The starting design was a 94-residue minibinder set against a strand-rich surface of a zinc finger/thioredoxin putative domain-containing protein from Bradyrhizobium. All structures and binding effects described here were computed, and none was measured.

Target sequence: MSFVQIQCTRCKTMFRDRAGRLQDGYSRQCPCCEVVLFFADDAQHPFIKRAMQSARQARREQREAEAIRIAAPAEPRVAPRSRSSSTGRSRVLGRSE

Starting binder sequence: SKKKRLKEFKKLIKKLIKKKFSKKELKKMSKKDRRDVRKAKRFFFNLVKNHPKLSVEKVAKSFIKLMSMIISGSYKAFNIIIDKNGNLIHAEAQ

Modelled complex:
């Protein structure tokens, strides 16, 4: 879902990869010059540091957005009869399931 | 297969380590050097598993080169590039 920009440390070309994949231990072949780049949490090269930081931020934002979507009410508050917004009969009598 | 390639890689690096490094050199490795070698080994295991077109022999030789740089103190940060053939072409950092 979420993507981040990566700049190849060898040929400088810009490309994208999934934020979820860019974690410590990952490697990716550059689509232009075909070298394999390594991604480590303690990388010192600024292009790799930037990509790793962007991936961490994108993963945080995705988790936050998912939490909001799951927590969001699907419907307005229901009547005290413990039923959905259609109110009335569907869930009044204890239980469904 | 991934398992066969990884088994070949493990066997080959054991052999190359004995050939390249003396027991005295290995004993002198600092705690940080040992940690860096373990991290490099993990990364190279993943490289062998996930990049099936790379020669296991060339990747193993590249790992030995990196290990030599770690032990000699010429490598300070994990920053490596492997070419499309498995050769180490950049491993030096700040």
């Amino acid at each position: 879902m979420s993507f981040v920009q990566i700049q190849c440390t060898r040929c400088k070309t810009m490309f994208r990869d999934r934020a979820g994949r860019l974690q410590d231990g990952y490697s990716r072949q550059c689509p232009c010059c075909e070298v394999v780049l390594f991604f480590a949490d303690d990388a010192q090269h600024p292009f790799i540091k930037r990509a790793m930081q962007s991936a961490r931020q994108a993963r945080r934002e995705q988790r936050e957005a998912e939490a909001i979507r799951i927590a969001a009410p699907a419907e307005p508050r229901v009547a005290p009869r413990s039923r959905s917004s259609s109110t009335g009969r569907s869930r009044v009598l204890g239980r469904s399931e | 297969s991934k398992k066969k390639r990884l088994k070949e890689f493990k066997k080959l690096i054991k052999k190359l380590i004995k050939k390249k490094f003396s027991k005295k050199e290995l004993k002198k490795m600092s705690k940080k050097d040992r940690r860096d070698v373990r991290k490099a080994k993990r990364f190279f295991f993943n490289l062998v598993k996930n990049h099936p077109k790379l020669s296991v022999e060339k990747v193993a030789k590249s790992f030995i080169k990196l290990m030599s740089m770690i032990i000699s103190g010429s490598y300070k940060a994990f920053n490596i590039i492997i070419d499309k053939n498995g050769n180490l072409i950049h491993a030096e950092a700040q």

The binder met the target with its third helix and a later loop. On the helix, Lys39 formed salt bridges with target Asp24 and Asp42, and Arg42 with Asp24. Binder Phe43 lay across target Asp24, Gly25, Phe38, Phe39 and Ala40, Asn46 hydrogen-bonded to the backbone of Gly25, and Leu47 rested on Val36 and Phe38. Just beyond the helix, His51 hydrogen-bonded to target Ser27. In the later loop, Asn79 touched target His45, Ile80 and Ile82 met Phe38, Ile81 met Val35, and Lys84 paired with Glu34. The backbones of binder Ile82 and target Val36 were also hydrogen-bonded.

Each variant was compared with the parent sequence, meaning the best design up to that point.

The mutation F78L, in the binder's later loop, greatly reduced predicted binding. Phe78 had only grazed target Asp42 and Ala43, yet with leucine there the binder could not be placed reliably. Such faint contacts did not explain the loss, and phenylalanine was retained.

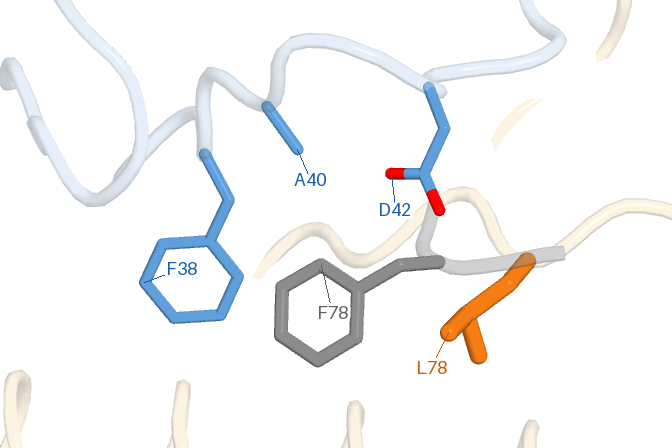
F78L near target Phe38, Ala40 and Asp42, with the old side chain in gray, the new one in orange and target residues in blue. Each close-up shows one of several predicted models, with close polar atoms joined by dashes; some don't hold up in repeat predictions, and the text doesn't count them.

With I82L, further along the loop, predicted binding was greatly improved. Leucine kept the backbone hydrogen bond to target Val36 and the contact with Phe38, and it also packed against Val36, which binder Leu47 ceased to touch. Leucine branches one carbon further from the backbone than isoleucine, which may have fitted this hydrophobic patch better. The variant became the parent sequence.

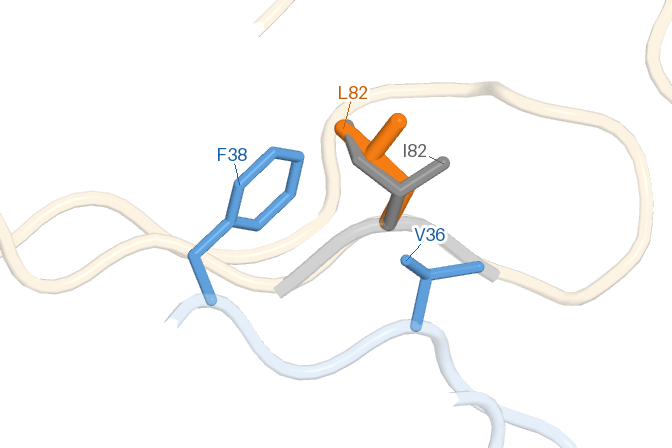
I82L beside target Val36 and Phe38.

L82H, at the same position, sharply reduced predicted binding. No dependable arrangement of the complex emerged, so its contacts could not be read. A polar, rigid imidazole was probably a poor substitute for leucine against target Val36 and Phe38, and Leu82 stayed.

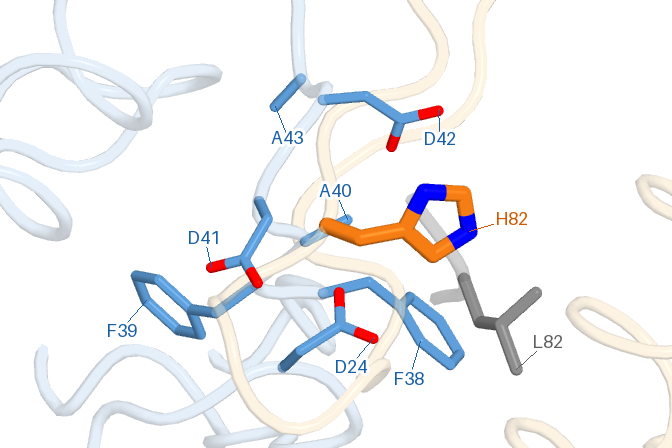
L82H laid onto the parent's pose, with target residues including Asp24, Phe38, Phe39 and Ala40.

When F78L was made in the parent carrying Leu82, predicted binding again fell steeply. Phe78 in this parent lay against target Phe38 and Ala40, whereas the variant had no reliable placement. The ring may have helped seat the loop in this background, and it was kept.

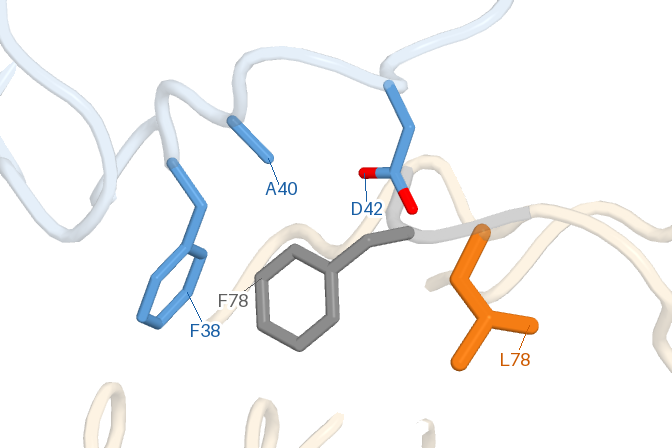
F78L with target Phe38, Ala40 and Asp42.

The neighbouring mutation N79D improved predicted binding. Asn79 had by then only brushed target His45, but aspartate nestled against Ala43, Gln44 and His45 and hydrogen-bonded to the backbone of Gln44 and His45. A carboxylate is a strong acceptor for backbone NH groups, which plausibly suited this target loop. Elsewhere, binder Ile81 shifted from target Val35 to Arg10, and Lys39 lost its salt bridge to Asp24. Asp79 was carried forward.

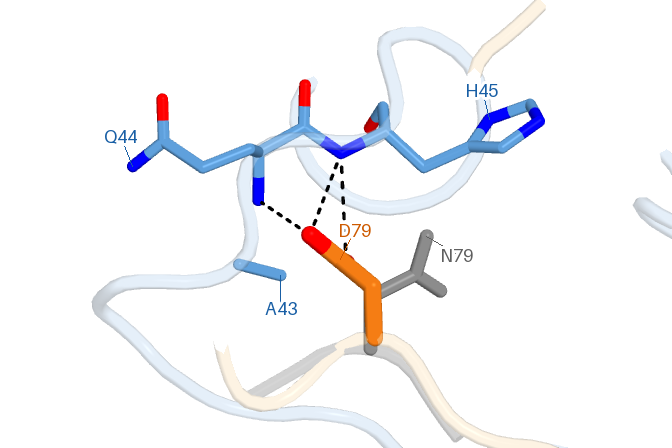
N79D beside target Ala43, Gln44 and His45.

On the third helix, K39R left predicted binding essentially unchanged. Lysine had paired with target Asp42 alone, while arginine reached Asp24 as well. The added salt bridge brought no evident benefit, perhaps because binder Arg42 already served Asp24. The parent sequence kept its lysine.

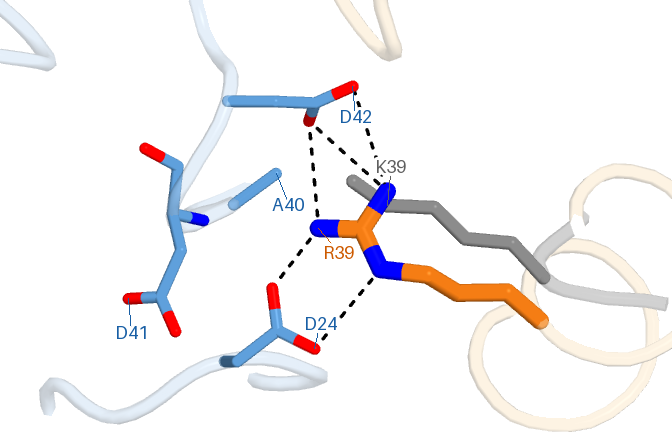
K39R among target Asp24, Ala40, Asp41 and Asp42.

A variant combining Y75L, A77S, F78L and A93V, all in binder loops, showed improved predicted binding. Positions 75 and 93 had no lasting contact with the target before or after, and Ser77 lay against target Gln44 as alanine had. Leu78 only skimmed target Phe38, where phenylalanine had packed against both Phe38 and Ala40. Meanwhile, binder Lys39 recovered its salt bridge to Asp24, and Ile81 its contact with Val35.

No single mutation could be credited. Since F78L had twice been damaging alone, its effect apparently depended on the surrounding sequence, perhaps on Asp79 or the accompanying mutations. All four entered the parent sequence.

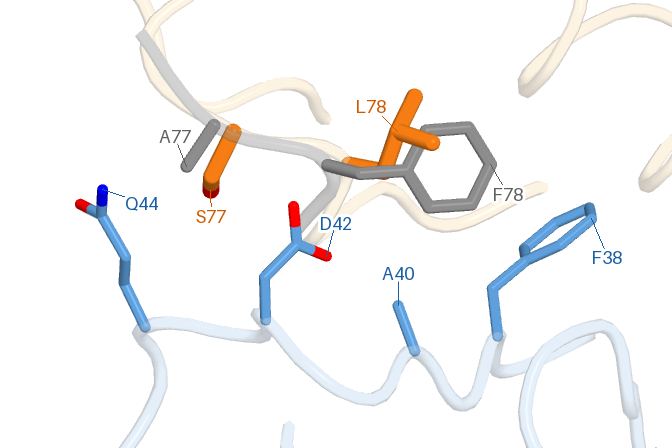
F78L and A77S with target Phe38, Ala40, Asp42 and Gln44.

Predicted binding was about the same after S77N. Asparagine rested on target Gln44 just as serine had, suggesting some tolerance among small and polar side chains there. The variant lost the Lys39 salt bridge to target Asp24, the packing of binder Phe44 on Phe38 and that of Asp79 on His45, without a clear cost. Ser77 remained.

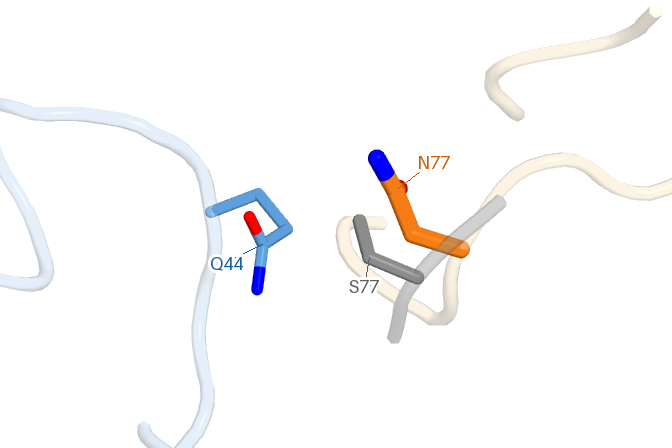
S77N next to target Gln44.

I89W, nearer the binder's C-terminus, reduced predicted binding. Ile89 had been in marginal contact with target Arg10 and Val35. Tryptophan packed against Arg10, a common partner for aromatic rings, but binder Phe43 lost contact with target Phe39. The bulky ring may have gained its peripheral contact by disturbing the central fit, and it was not adopted.

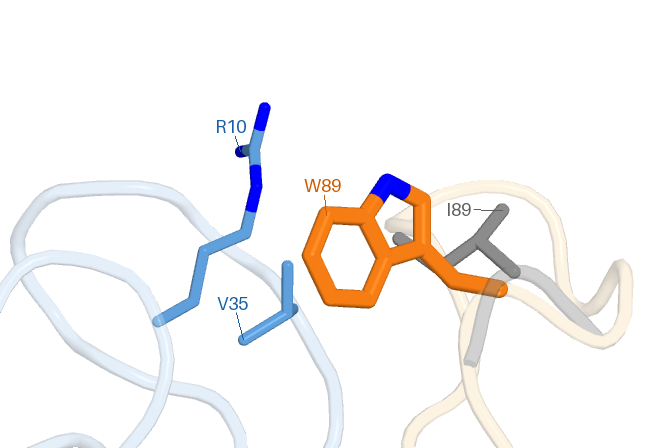
I89W near target Arg10 and Val35.

Together, F44W, L78Q, D79E and D83I caused a large reduction in predicted binding. The complex had no trustworthy pose. In the parent, helix residue Phe44 touched target Phe38, Asp79 bonded to the backbone of Gln44 and His45, and Leu78 and Asp83 made only glancing contacts. Added bulk at 44 or a longer acid at 79 could have upset the fit, but the effects could not be separated, and the set was discarded.

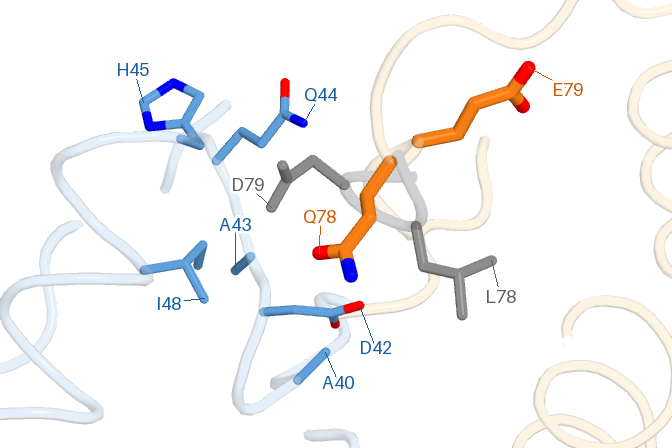
D79E and L78Q laid onto the parent's pose, with target Ala40, Asp42, Ala43, Gln44, His45 and Ile48.

Predicted binding was reduced by the combination of F43H, L47M, I80M and L82M, all facing target Phe38. Every new side chain still touched that ring. However, His43 lacked phenylalanine's contacts with target Asp24 and Phe39, and Met82 kept its backbone bond to Val36 without packing against it. Binder His51 gained packing on Ser27. Thinner coverage of the hydrophobic surface was a plausible cause, though no one mutation could be blamed, and none was kept.

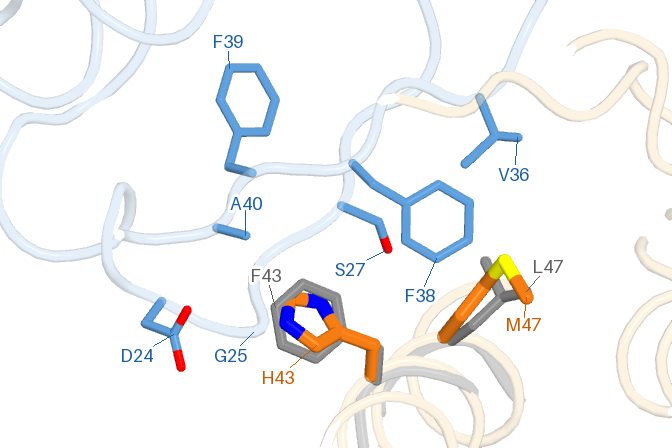
F43H and L47M with target Asp24, Gly25, Ser27, Val36, Phe38, Phe39 and Ala40.

Introducing L82W reduced predicted binding severely. In place of leucine's fit against target Val36 and Phe38, there was no convincing docked arrangement. Tryptophan is largely hydrophobic, but its indole was probably too large for a position whose backbone lay against the target strand. Leucine was retained.

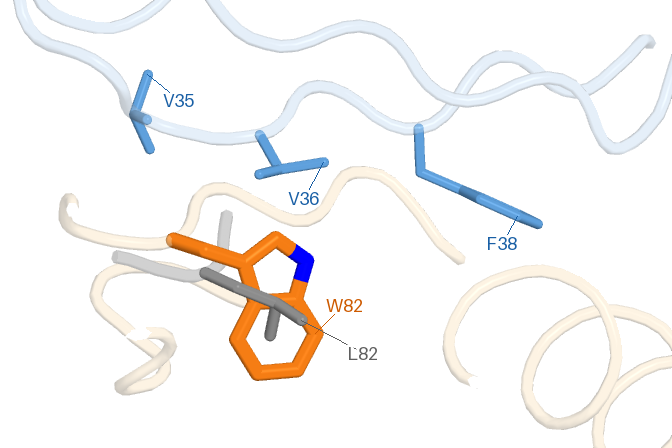
L82W beside target Val35, Val36 and Phe38.

D79E on its own greatly reduced predicted binding. Glutamate preserved the packing on target Ala43, Gln44 and His45, along with the backbone hydrogen bonds. The losses lay on the binder's helix, where Lys39 parted from target Asp24, Phe43 from Phe39 and Phe44 from Phe38. The extra methylene may have displaced the binder, although similar losses with S77N had cost little, so the contacts explained the result only in part. Asp79 stayed.

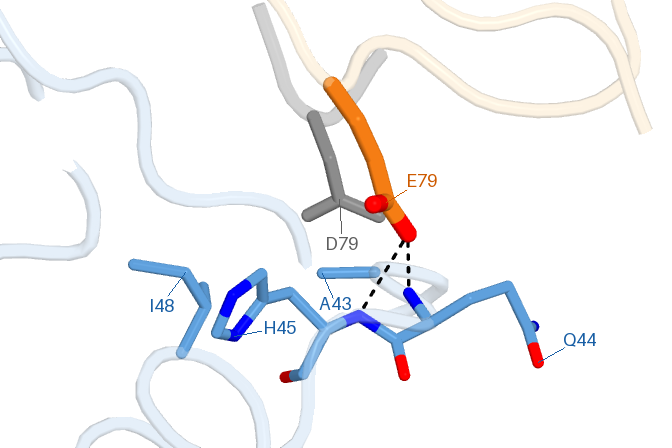
D79E with target Ala43, Gln44, His45 and Ile48.

For the variant carrying I71F, K76E, D79N and L82I, predicted binding dropped markedly. No reliable complex was obtained. Ile71, on the fourth helix, had made no persistent target contact, and Lys76 had scarcely reached target Gln44. The other two mutations reversed earlier gains, making them likely contributors, though this variant could not isolate them. The parent sequence was left as it was.

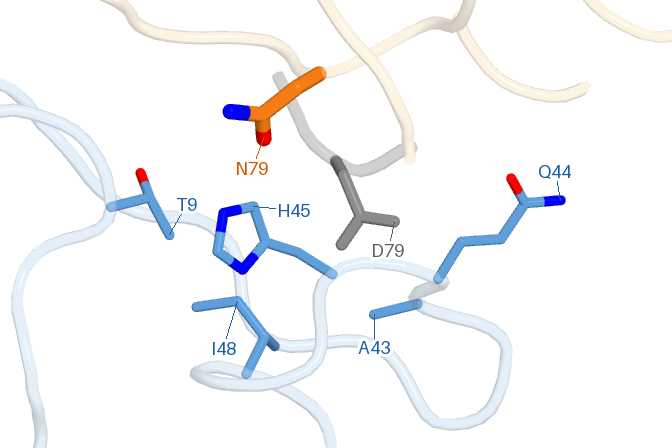
D79N with target Thr9, Ala43, Gln44, His45 and Ile48.

The helix mutation F43I reduced predicted binding. Isoleucine still touched target Gly25 and Phe38 but no longer Asp24, Phe39 or Ala40, and binder Asn46 lost its hydrogen bond to the backbone of Gly25. Glycine leaves an open surface that a broad, flat ring can cover, and the compact isoleucine apparently could not span it. Phe43 was kept.

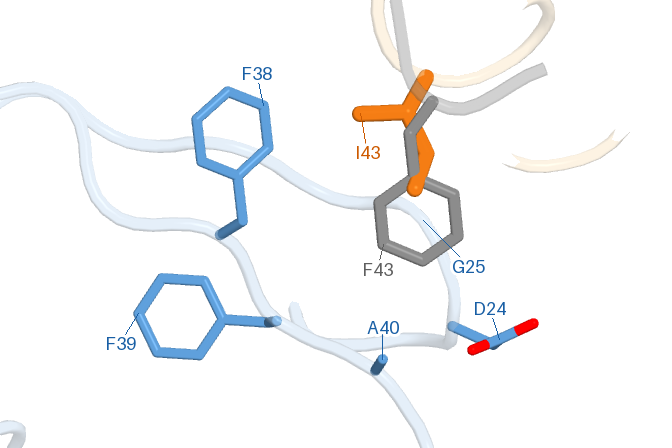
F43I against target Asp24, Gly25, Phe38, Phe39 and Ala40.

A large reduction in predicted binding followed L82T. Threonine maintained the backbone bond to target Val36 but packed against neither Val36 nor Phe38. Binder Leu47 regained Val36, while Phe43 lost Asp24, Phe44 lost Phe38 and His51 lost a hydrogen bond to the backbone of Ser27. The short, polar side chain seemed to leave the patch underfilled, and the mutation was not taken up.

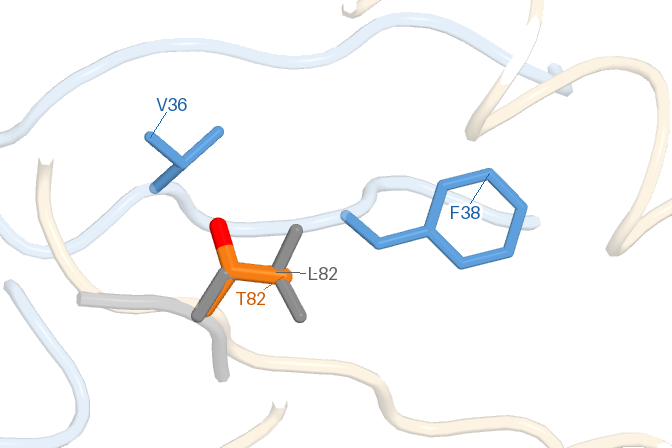
L82T beside target Val36 and Phe38.

Made alone, D79N strongly reduced predicted binding. Asparagine touched only target His45, giving up the contacts with Ala43 and Gln44 and the backbone hydrogen bonds. Because asparagine and aspartate are nearly the same size, the result pointed to the carboxylate itself, while D79E suggested that its length also mattered. Asp79 was retained.

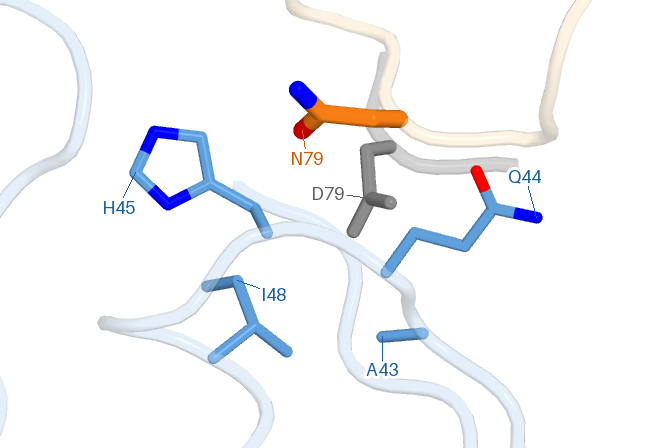
D79N with target Ala43, Gln44, His45 and Ile48.

The best design overall carried Y75L, A77S, F78L, N79D, I82L and A93V. Its predicted binding was greatly improved over the start, and its interface was modelled with confidence.

Final binder sequence: SKKKRLKEFKKLIKKLIKKKFSKKELKKMSKKDRRDVRKAKRFFFNLVKNHPKLSVEKVAKSFIKLMSMIISGSLKSLDIILDKNGNLIHAEVQ

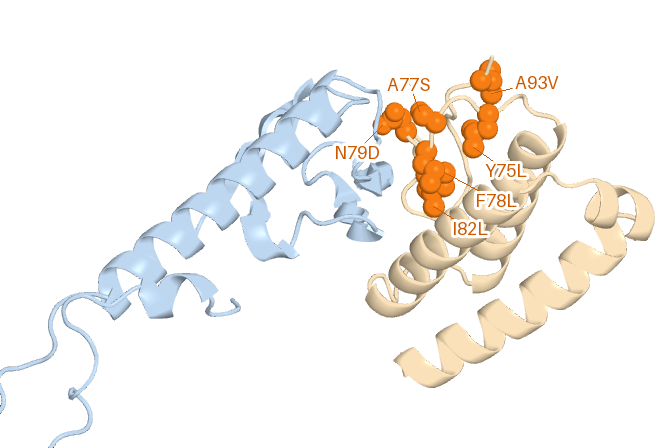
The whole final complex, with the target in pale blue, the binder in pale orange and side chains differing from the start as orange spheres.

The predictions favored a binder that surrounded target Phe38 with hydrophobic side chains, here Phe43, Phe44, Leu47, Ile80 and Leu82. Position 82 did best with leucine, packed against target Val36 and Phe38 and bonded to the Val36 backbone. Position 43 favored phenylalanine's broad ring, and position 79 the short carboxylate of aspartate, directed at the backbone of target Gln44 and His45. Around these, Lys39, Arg42 and Lys84 matched the target's acidic residues, and Asn46 and His51 supplied hydrogen bonds, though of these only position 39 was varied. It accepted arginine, and position 77 accepted serine or asparagine.

The predictions disfavored isoleucine and polar or oversized side chains at 82, asparagine or glutamate at 79, isoleucine at 43 and tryptophan at 89. Leucine at 78 was accommodated only alongside other mutations, so that position needed judging in the context of its loop.